# Minibinder design against Campylobacter concisus carboxy-S-adenosyl-L-methionine synthase

A phenylalanine near the N-terminus of the target, Campylobacter concisus carboxy-S-adenosyl-L-methionine synthase, meets two helices of an 85-residue minibinder. All structures and binding effects here are computed, not measured, and may be mistaken.

Target sequence: MRDEIFKEPISKQFEFDDFVASVFDDMISRSVPFYDVSSNLNAKLLAKILPKSAKVCDLGCSTANSLLLLNNLRNDLVLSGVDNSEAMLANAKNKAKAYGASINFILADITECELAGFDAVLANYTLQFIRPPKRADLVQKIYNGLNENGVFLFSEKIIFEDKKLTKSVIEIYEDYKQAQGYSRYEIAQKREALENVLVPYTEEENRNLALNAGFKRVESTFKWGNFMSFLAFK

Starting binder: SRIDELIEELEDFAEENFPPEELEELVELLEEVRDLVDNGGDLDDIIDVLKDILRLIKSVFIGDFDNFWQAFRILMELRYAIVNQ

Backbone model:
């Protein structure tokens, strides 16, 4: 049987999509310490705890990395991804098709989309870009929409109540970024700009965000410096 | 056009976030994209230039996923607009 009959035009676009995915994975792993470790751990945890044929929604799914990890671990899961970028969803659909994954992609603003009937909702580095009042509203909507015993997994940059500790952890992260090729000047300029735009929460504030929405329990699944993943149980 | 709007959006983002030499390189690559699109150039040639733009974005934003992501999304929208014109 011939494996490749019409490769030239289709192959060029698939090569581009593969390159895009490769660049995206490289960049996030350089910017989020131990990203591969934490993303794989979180996917494995979900795979172990979710019921058969569980419905999973990834908010701000981007190129569908989390959903594809889950699909590889459990092909019985019913996977949905939400993003407000039509172009990002087109790339995510092509990537999913190339890997034989069946994912329902939804073009919507995550603060305005319907979230009903899911057994898990994921939000990795998504909440930190939402203003605090809308952030609480989104988490409340997630809680209300989850099925009984559903879970909410989310990952965030954090700060500490102790300002000296926060400064020290930020310096450790800047050393990590310098090892990834950034100059001290570039790192310092970017940090100052982000401090005025991002509204990072402490670990406790992130836990309370979920607890105040009604989640019974919130566990930490991963922590490195100022990066953290949480698993909240309905 | 939508393609022109996305090229300008990426240039505007880069004016604020790229070092000067890399900004000049990006502008040249985006001019090449515009020329190929305007003259009915081969999609494969346009995709090759988009790959070069993505390599440049990666090199500029090593260790800065937030800025990488913003430039990356604009580039993906530009690719989408070109493919579907």
């Amino acid at each position: 049987m011939r494996d490749e009959i019409f490769k030239e035009p289709i192959s060029k676009q698939f090569e581009f999509d593969d390159f895009v995915a490769s660049v995206f994975d490289d960049m996030i792993s350089r910017s989020v310490p131990f990203y591969d470790v934490s993303s794989n751990l979180n996917a494995k945890l979900l795979a172990k705890i979710l019921p058969k044929s569980a419905k999973v929604c990834d908010l701000g799914c981007s190129t569908a990395n989390s959903l594809l990890l889950l699909n590889n671990l459990r092909n019985d899961l019913v996977l949905s991804g939400v993003d407000n970028s039509e172009a990002m969803l087109a790339n995510a659909k092509n990537k999913a098709k190339a890997y034989g994954a069946s994912i329902n992609f939804i073009l919507a603003d995550i603060t305005e989309c319907e979230l009903a009937g899911f057994d898990a909702v994921l939000a990795n580095y998504t909440l930190q870009f939402i203003r605090p009042p809308k952030r609480a509203d989104l988490v409340q909507k997630i809680y209300n929409g989850l099925n009984e015993n559903g879970v909410f997994l989310f990952s965030e940059k954090i700060i500490f109540e102790d300002k000296k500790l926060t400064k020290s952890v930020i310096e450790i992260y800047e050393d990590y970024k310098q090892a990834q090729g950034y100059s001290r000047y570039e790192i310092a300029q970017k940090r100052e700009a982000l401090e005025n735009v991002l509204v990072p929460y402490t670990e406790e504030e992130n836990r309370n965000l979920a607890l105040n929405a009604g989640f019974k329990r919130v566990e930490s699944t991963f922590k490195w410096g100022n990066f953290m993943s949480f698993l909240a149980f309905k | 056009s939508r393609i022109d709007e996305l090229i300008e959006e990426l240039e505007d983002f880069a004016e604020e976030n790229f070092p000067p030499e890399e900004l000049e390189e990006l502008v040249e690559l985006l001019e090449e994209v515009r020329d190929l699109v305007d003259n009915g150039g081969d999609l494969d040639d346009i995709i090759d230039v988009l790959k070069d733009i993505l390599r440049l974005i990666k090199s500029v934003f090593i260790g800065d996923f937030d800025n990488f992501w913003q430039a990356f999304r604009i580039l993906m929208e530009l690719r989408y607009a070109i493919v579907n014109q």

That residue, target Phe16, belongs to a hydrophobic surface with Phe19, Val20, Val23, Phe24 and Met27, covered by binder helices 3 and 4. Helix 4 also reaches a more polar patch at target Asp83 to Ala87. Each trial makes substitutions in the best design so far, and they are carried forward only where stated.

Trial 1. With Asp64 to Phe and Phe65 to Leu, predicted binding is essentially unchanged. Binder loop residue 64 trades backbone hydrogen bonds to target Ser31 and Tyr182 for packing around Arg191. Leu65, at the start of helix 4, keeps target Met27 and Ile28 but loses Phe24. The binder shifts, and its new contacts may offset the losses.

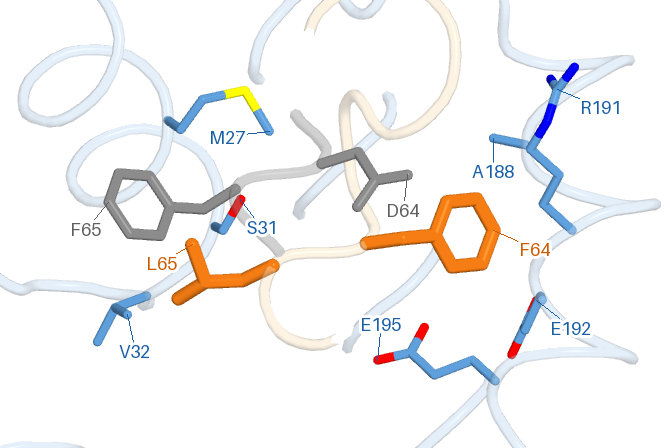
Phe65 to Leu and Asp64 to Phe, with old side chains gray, new ones orange, and target residues including Met27, Ser31 and Arg191 blue. Throughout, dashed lines are the polar contacts of just the one model drawn; only those that persist from model to model count as bonds in the text.

Trial 2. Asn17 to Trp, Phe72 to Met and Arg79 to Leu are predicted to weaken binding greatly. In helix 4, position 72 loses target Met88, and position 79 loses its salt bridge to target Asp17. These losses may outweigh the packing that Trp17, in helix 1, gains on target Ala193, Leu194 and Val197, though no substitution is tested separately.

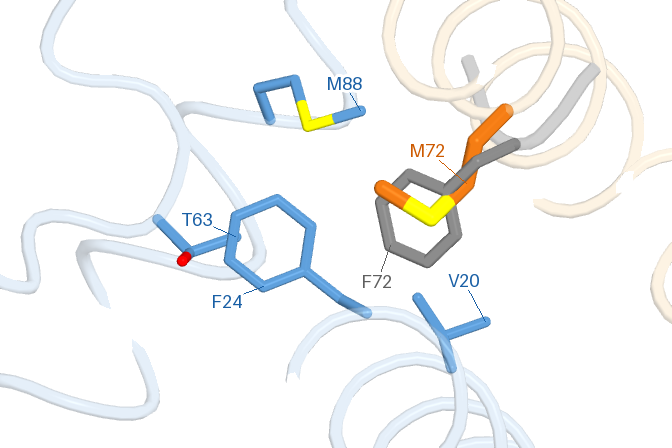
Phe72 to Met beside target Val20, Phe24 and Met88.

Trial 3. Ile82 to Val leaves predicted affinity about the same. Neither side chain holds a steady target contact from this position late in helix 4, which probably makes the missing carbon unimportant.

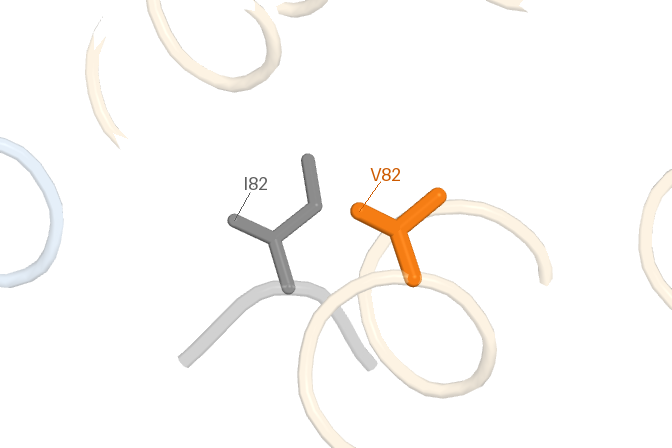
Ile82 to Val, with no target residue near enough to show.

Trial 4. With Lys58 to Ala, Asn67 to Arg and Tyr80 to Phe, the design ranks about level. Ala58, in helix 3, keeps target Met27 but gives up Val23 and the Asp26 salt bridge. In helix 4, Arg67 brings a like charge near target Lys190, while Phe80 still lies against target Glu86 and Ala90, suggesting that the hydroxyl is dispensable.

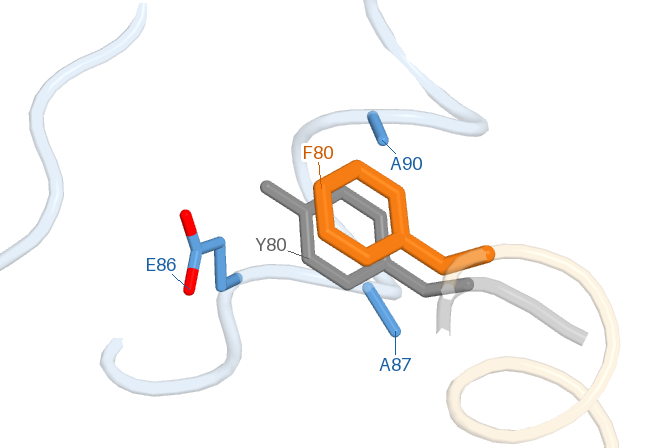
Tyr80 to Phe beside target Glu86, Ala87 and Ala90.

Trial 5. Phe65 to Ile reduces predicted binding. The isoleucine retains target Met27 and Ser31 but loses Phe24 and Ile28, and the binder shifts. A short, beta-branched side chain seems to fill this site poorly. The leucine tolerated in trial 1 still reaches Ile28, although it comes with a second substitution.

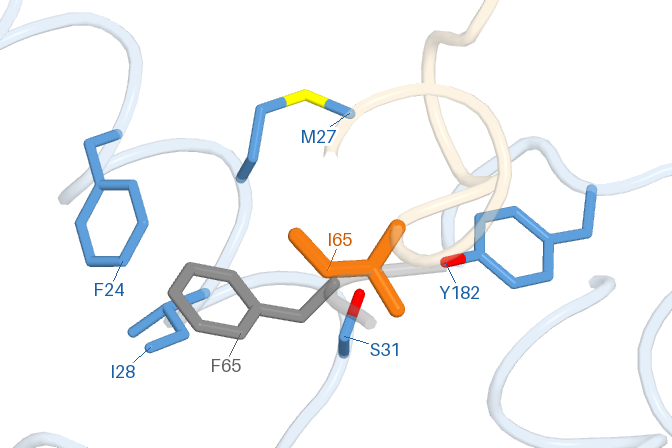
Phe65 to Ile among target Phe24, Met27, Ile28, Ser31 and Tyr182.

Trial 6. Asn17 to Tyr and Leu75 to Phe slightly improve predicted binding, and both are carried forward. Phe75 reaches from helix 4 to target Phe16, where leucine has no lasting contact. Binder Tyr17 finds no steady partner, so the added aromatic packing is the likelier explanation, but the pair is not separated.

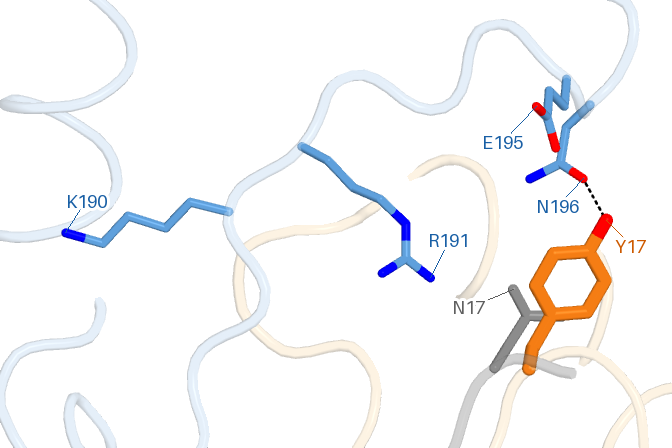
Asn17 to Tyr near target Lys190, Arg191, Glu195 and Asn196.

Trial 7. Lys51 to Tyr and Glu77 to Trp make little difference to predicted affinity. Tyr51, in helix 3, stays against target Phe16 and Phe19, removes a like charge near Lys12 and hydrogen bonds to the backbone of Glu15 and Phe16. Trp77, in helix 4, exchanges a hydrogen bond to target Ser85 for packing on Asn84. Gains and losses may cancel.

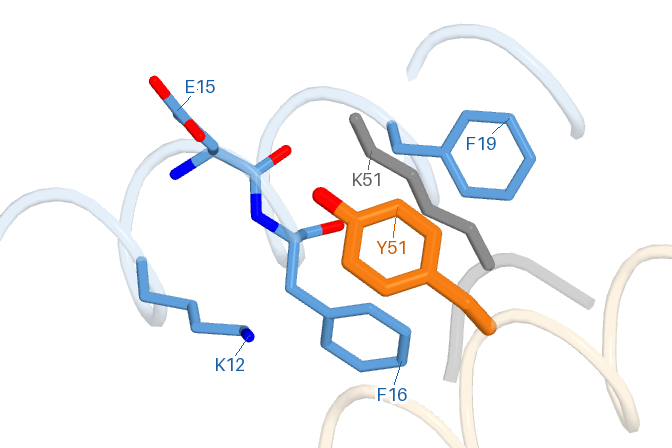
Lys51 to Tyr beside target Lys12, Glu15, Phe16 and Phe19.

Trial 8. After Asp44 to Ser and Lys58 to Ala, predicted binding is about unchanged. These helix 3 positions still touch target Lys12 and Met27, respectively. The salt bridge to target Asp26 again disappears without an evident net cost.

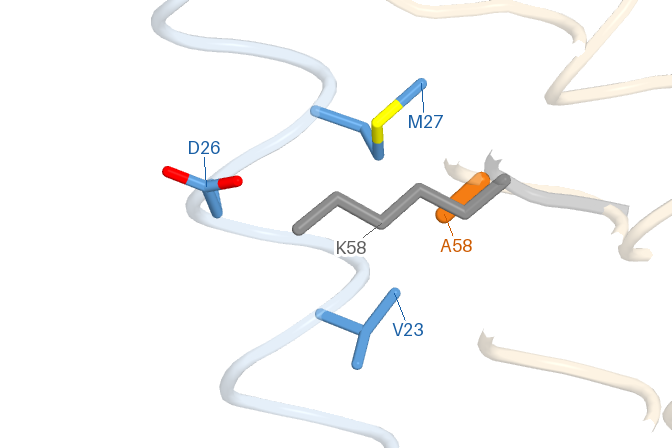
Lys58 to Ala facing target Val23, Asp26 and Met27.

Trial 9. Leu50 to Gln makes the design less likely to bind, by the model. Both side chains reach from helix 3 to target Phe16, but a polar amide is probably a poorer partner for the ring, since burying it costs hydrogen bonds to water.

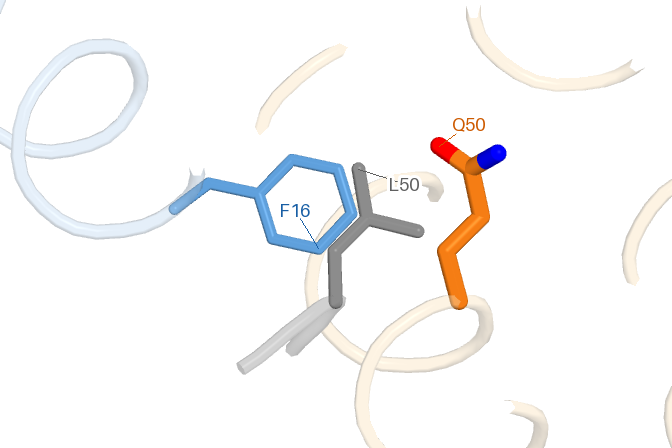
Leu50 to Gln against target Phe16.

Trial 10. Tyr17 to Asn, Lys58 to Ala and Tyr80 to Phe give a design that ranks much the same. Binder Asn17 only grazes target Lys190, and Ala58 again keeps target Met27. Phe80 preserves the packing on target Glu86, Ala87 and Ala90, so the ring appears sufficient there.

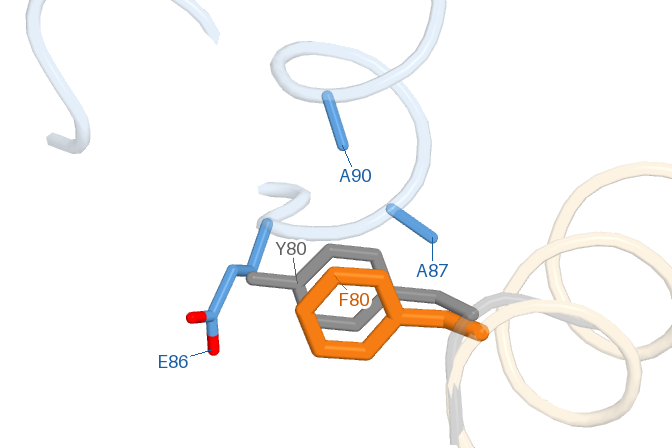
Tyr80 to Phe alongside target Glu86, Ala87 and Ala90.

Trial 11. With Asn67 to Arg and Val83 to Arg, predicted affinity holds roughly steady. Both helix 4 positions start with only faint contacts. Arg67 now hydrogen bonds to the backbone of target Glu195, and Arg83 forms a salt bridge with target Glu8. Binder Asp48 meanwhile loses its bridge to target Lys12, possibly offsetting the gains.

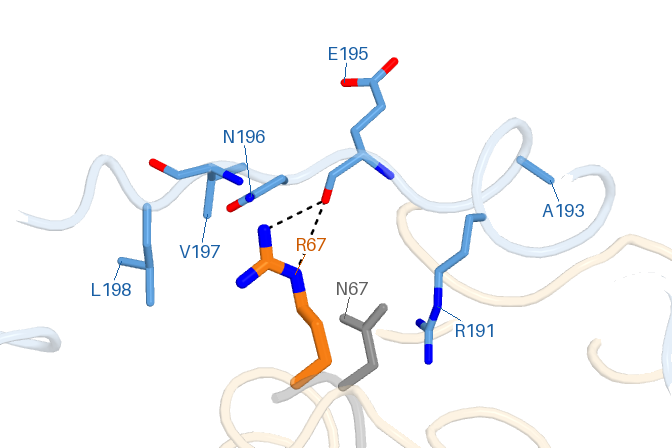
Asn67 to Arg near target Glu195, Asn196 and Val197.

Trial 12. Asp48 to Trp, Gly63 to Tyr and Arg73 to Thr leave predicted binding about where it is. Tyr63 extends from the loop to pack against target Arg30, Lys177 and Gln180 to Tyr182, where glycine offers only a backbone hydrogen bond. This may compensate for Trp48 and Thr73, which lose salt bridges to target Lys12 and Asp83, respectively.

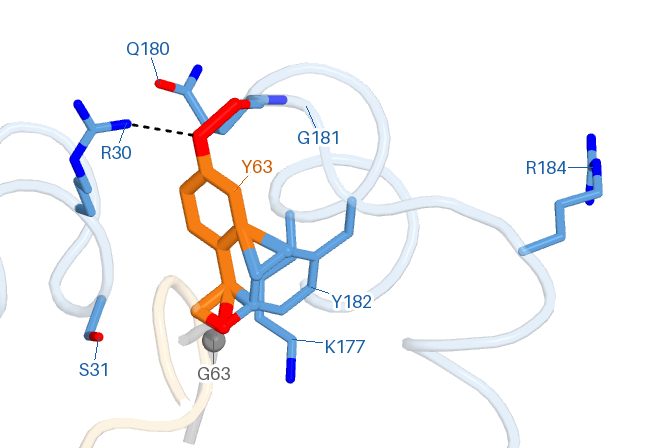
Gly63 to Tyr among target Arg30, Lys177, Gln180 and Tyr182.

Trial 13. Val27 to Ile, Lys58 to Ala and Trp69 to Glu are predicted to strengthen binding, and all are carried forward. Ile27, in helix 2, has no steady target contact, and Ala58 retains target Met27. In helix 4, Glu69 only brushes target Phe24 and Ser62, whereas tryptophan packs against both and Met88. These thinner contacts do not explain the gain. Binder residues 64 and 65 do recover backbone hydrogen bonds to target Ser31, so less bulk may let the loop settle, but no single substitution can be credited.

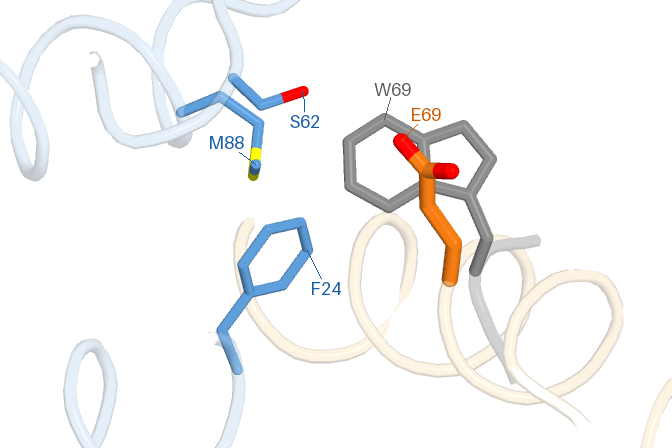
Trp69 to Glu beside target Phe24, Ser62 and Met88.

Trial 14. With Tyr17 to Asn, Ala58 to Lys and Asn67 to Ser, predicted affinity decreases. Binder position 17 swaps packing on target Lys190 for a backbone hydrogen bond to Tyr185, and position 67 loses target Leu194. Lys58 restores the salt bridge to target Asp26, which evidently does not rescue the combination.

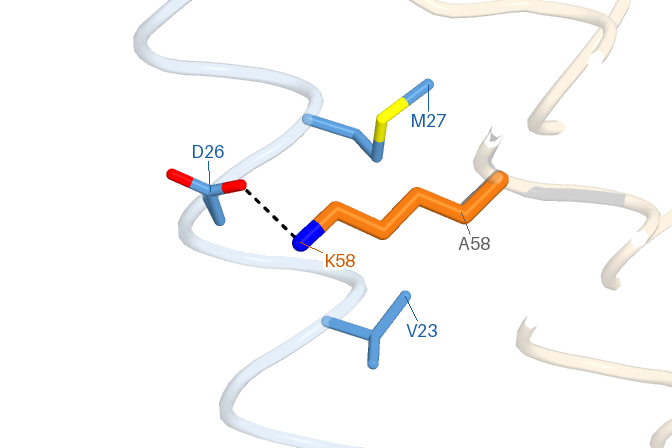
Ala58 to Lys facing target Val23, Asp26 and Met27.

Trial 15. Asn67 to Ser alone increases predicted affinity and is carried forward. Serine touches target Leu194 as asparagine does, but binder Tyr17 now joins it, and the backbones of binder Ser59 and Val60 hydrogen bond to target Lys190. The smaller side chain may allow a closer fit. This suggests that the setback in trial 14 involves the reversions at 17, 58 or both.

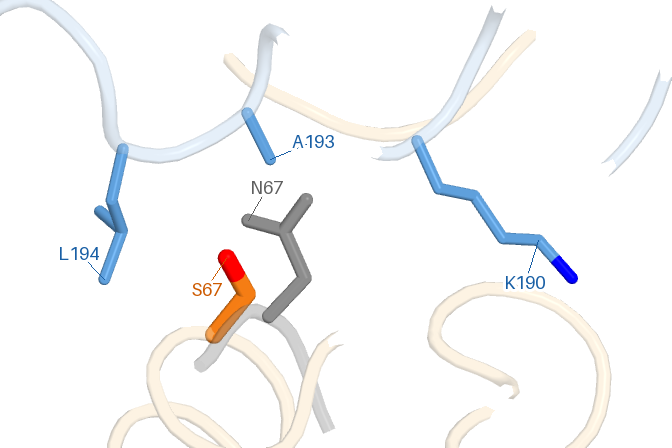
Asn67 to Ser near target Lys190, Ala193 and Leu194.

Trial 16. Ile62 to Glu, Arg73 to Met and Tyr80 to Arg sharply reduce predicted binding. In the loop, Glu62 pairs with target Arg30 but sits near the like-charged Glu186. Met73 loses target Asp83 and Met88, and Arg80 trades ring packing for a salt bridge to target Glu86. Losing the Asp83 bridge is tolerated in trial 12, so it may not be the whole cause.

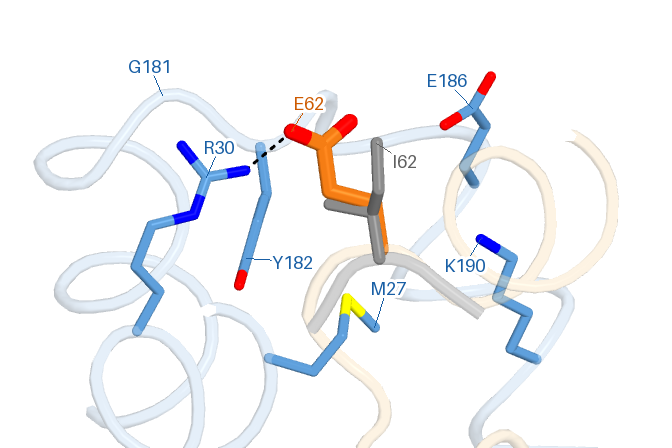
Ile62 to Glu among target Arg30, Tyr182 and Glu186.

Trial 17. With Glu77 to Tyr, the design ranks far worse. Glutamate hydrogen bonds to target Ser85 and the backbone of Glu86 and Ala87, as a carboxylate capping a helix would, while tyrosine merely rests on Ser85 and Ala87. Losing that network probably explains the drop. Tryptophan is tolerated in trial 7, but there the glutamate lacks those backbone bonds and another substitution may compensate.

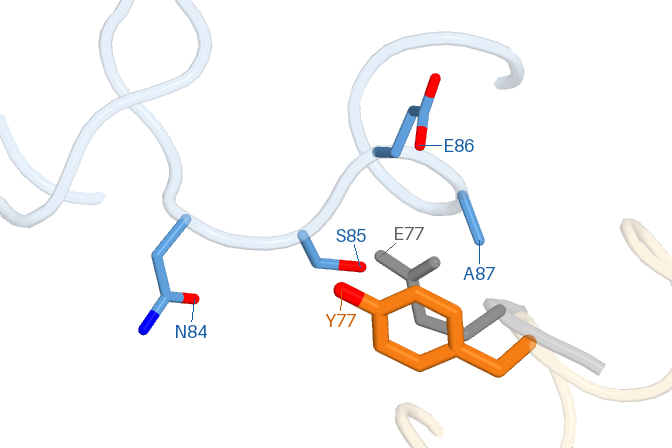
Glu77 to Tyr beside target Asn84, Ser85, Glu86 and Ala87.

Trial 18. Ile47 to Leu and Gln85 to His have little effect on predicted binding. Leu47, in helix 3, keeps a hydrophobic contact with target Phe16 and touches Gln13 instead of Lys12. The binder's last residue has no steady target contact in either form.

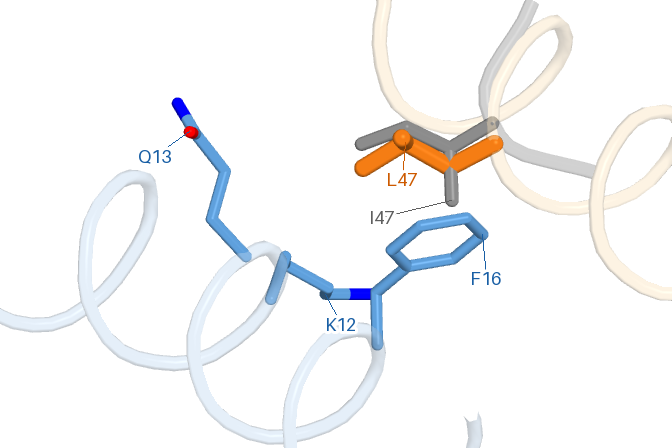
Ile47 to Leu near target Lys12, Gln13 and Phe16.

The best design overall comes from trial 15 and ranks far better than the start in predicted binding. It carries Asn17 to Tyr, Val27 to Ile, Lys58 to Ala, Asn67 to Ser, Trp69 to Glu and Leu75 to Phe, and its interface is modelled with confidence.

Final binder: SRIDELIEELEDFAEEYFPPEELEELIELLEEVRDLVDNGGDLDDIIDVLKDILRLIASVFIGDFDSFEQAFRIFMELRYAIVNQ

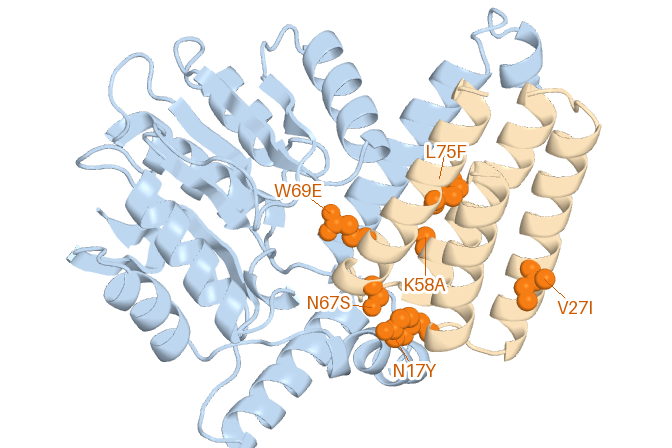
The final complex, with the target pale blue, the binder pale orange and side chains that differ from the start as orange spheres.

The predictions favor hydrophobic cover for the target surface from Phe16 to Ile28. Binder Ile47, Leu50 and Phe75 surround target Phe16, while binder Leu54, Phe65, Phe68 and Phe72 cover the rest. At the polar patch, they favor glutamate at binder position 77 and accept either Tyr or Phe at 80. Binder Arg73 and Arg79 bridge to target Asp83 and Asp17, though neither is tested alone. Serine is preferred to asparagine at 67, and Ala58 and Glu69 are supported only as part of a group.

The predictions argue against a polar amide at binder position 50, isoleucine at 65 and tyrosine at 77, and against the combinations that replace Phe72 with Arg79, or Arg73 with Tyr80, at the same time. Extra salt bridges and large rings around the rim bring no dependable predicted gain, so the hydrophobic core and the hydrogen bonds of binder Glu77 come first.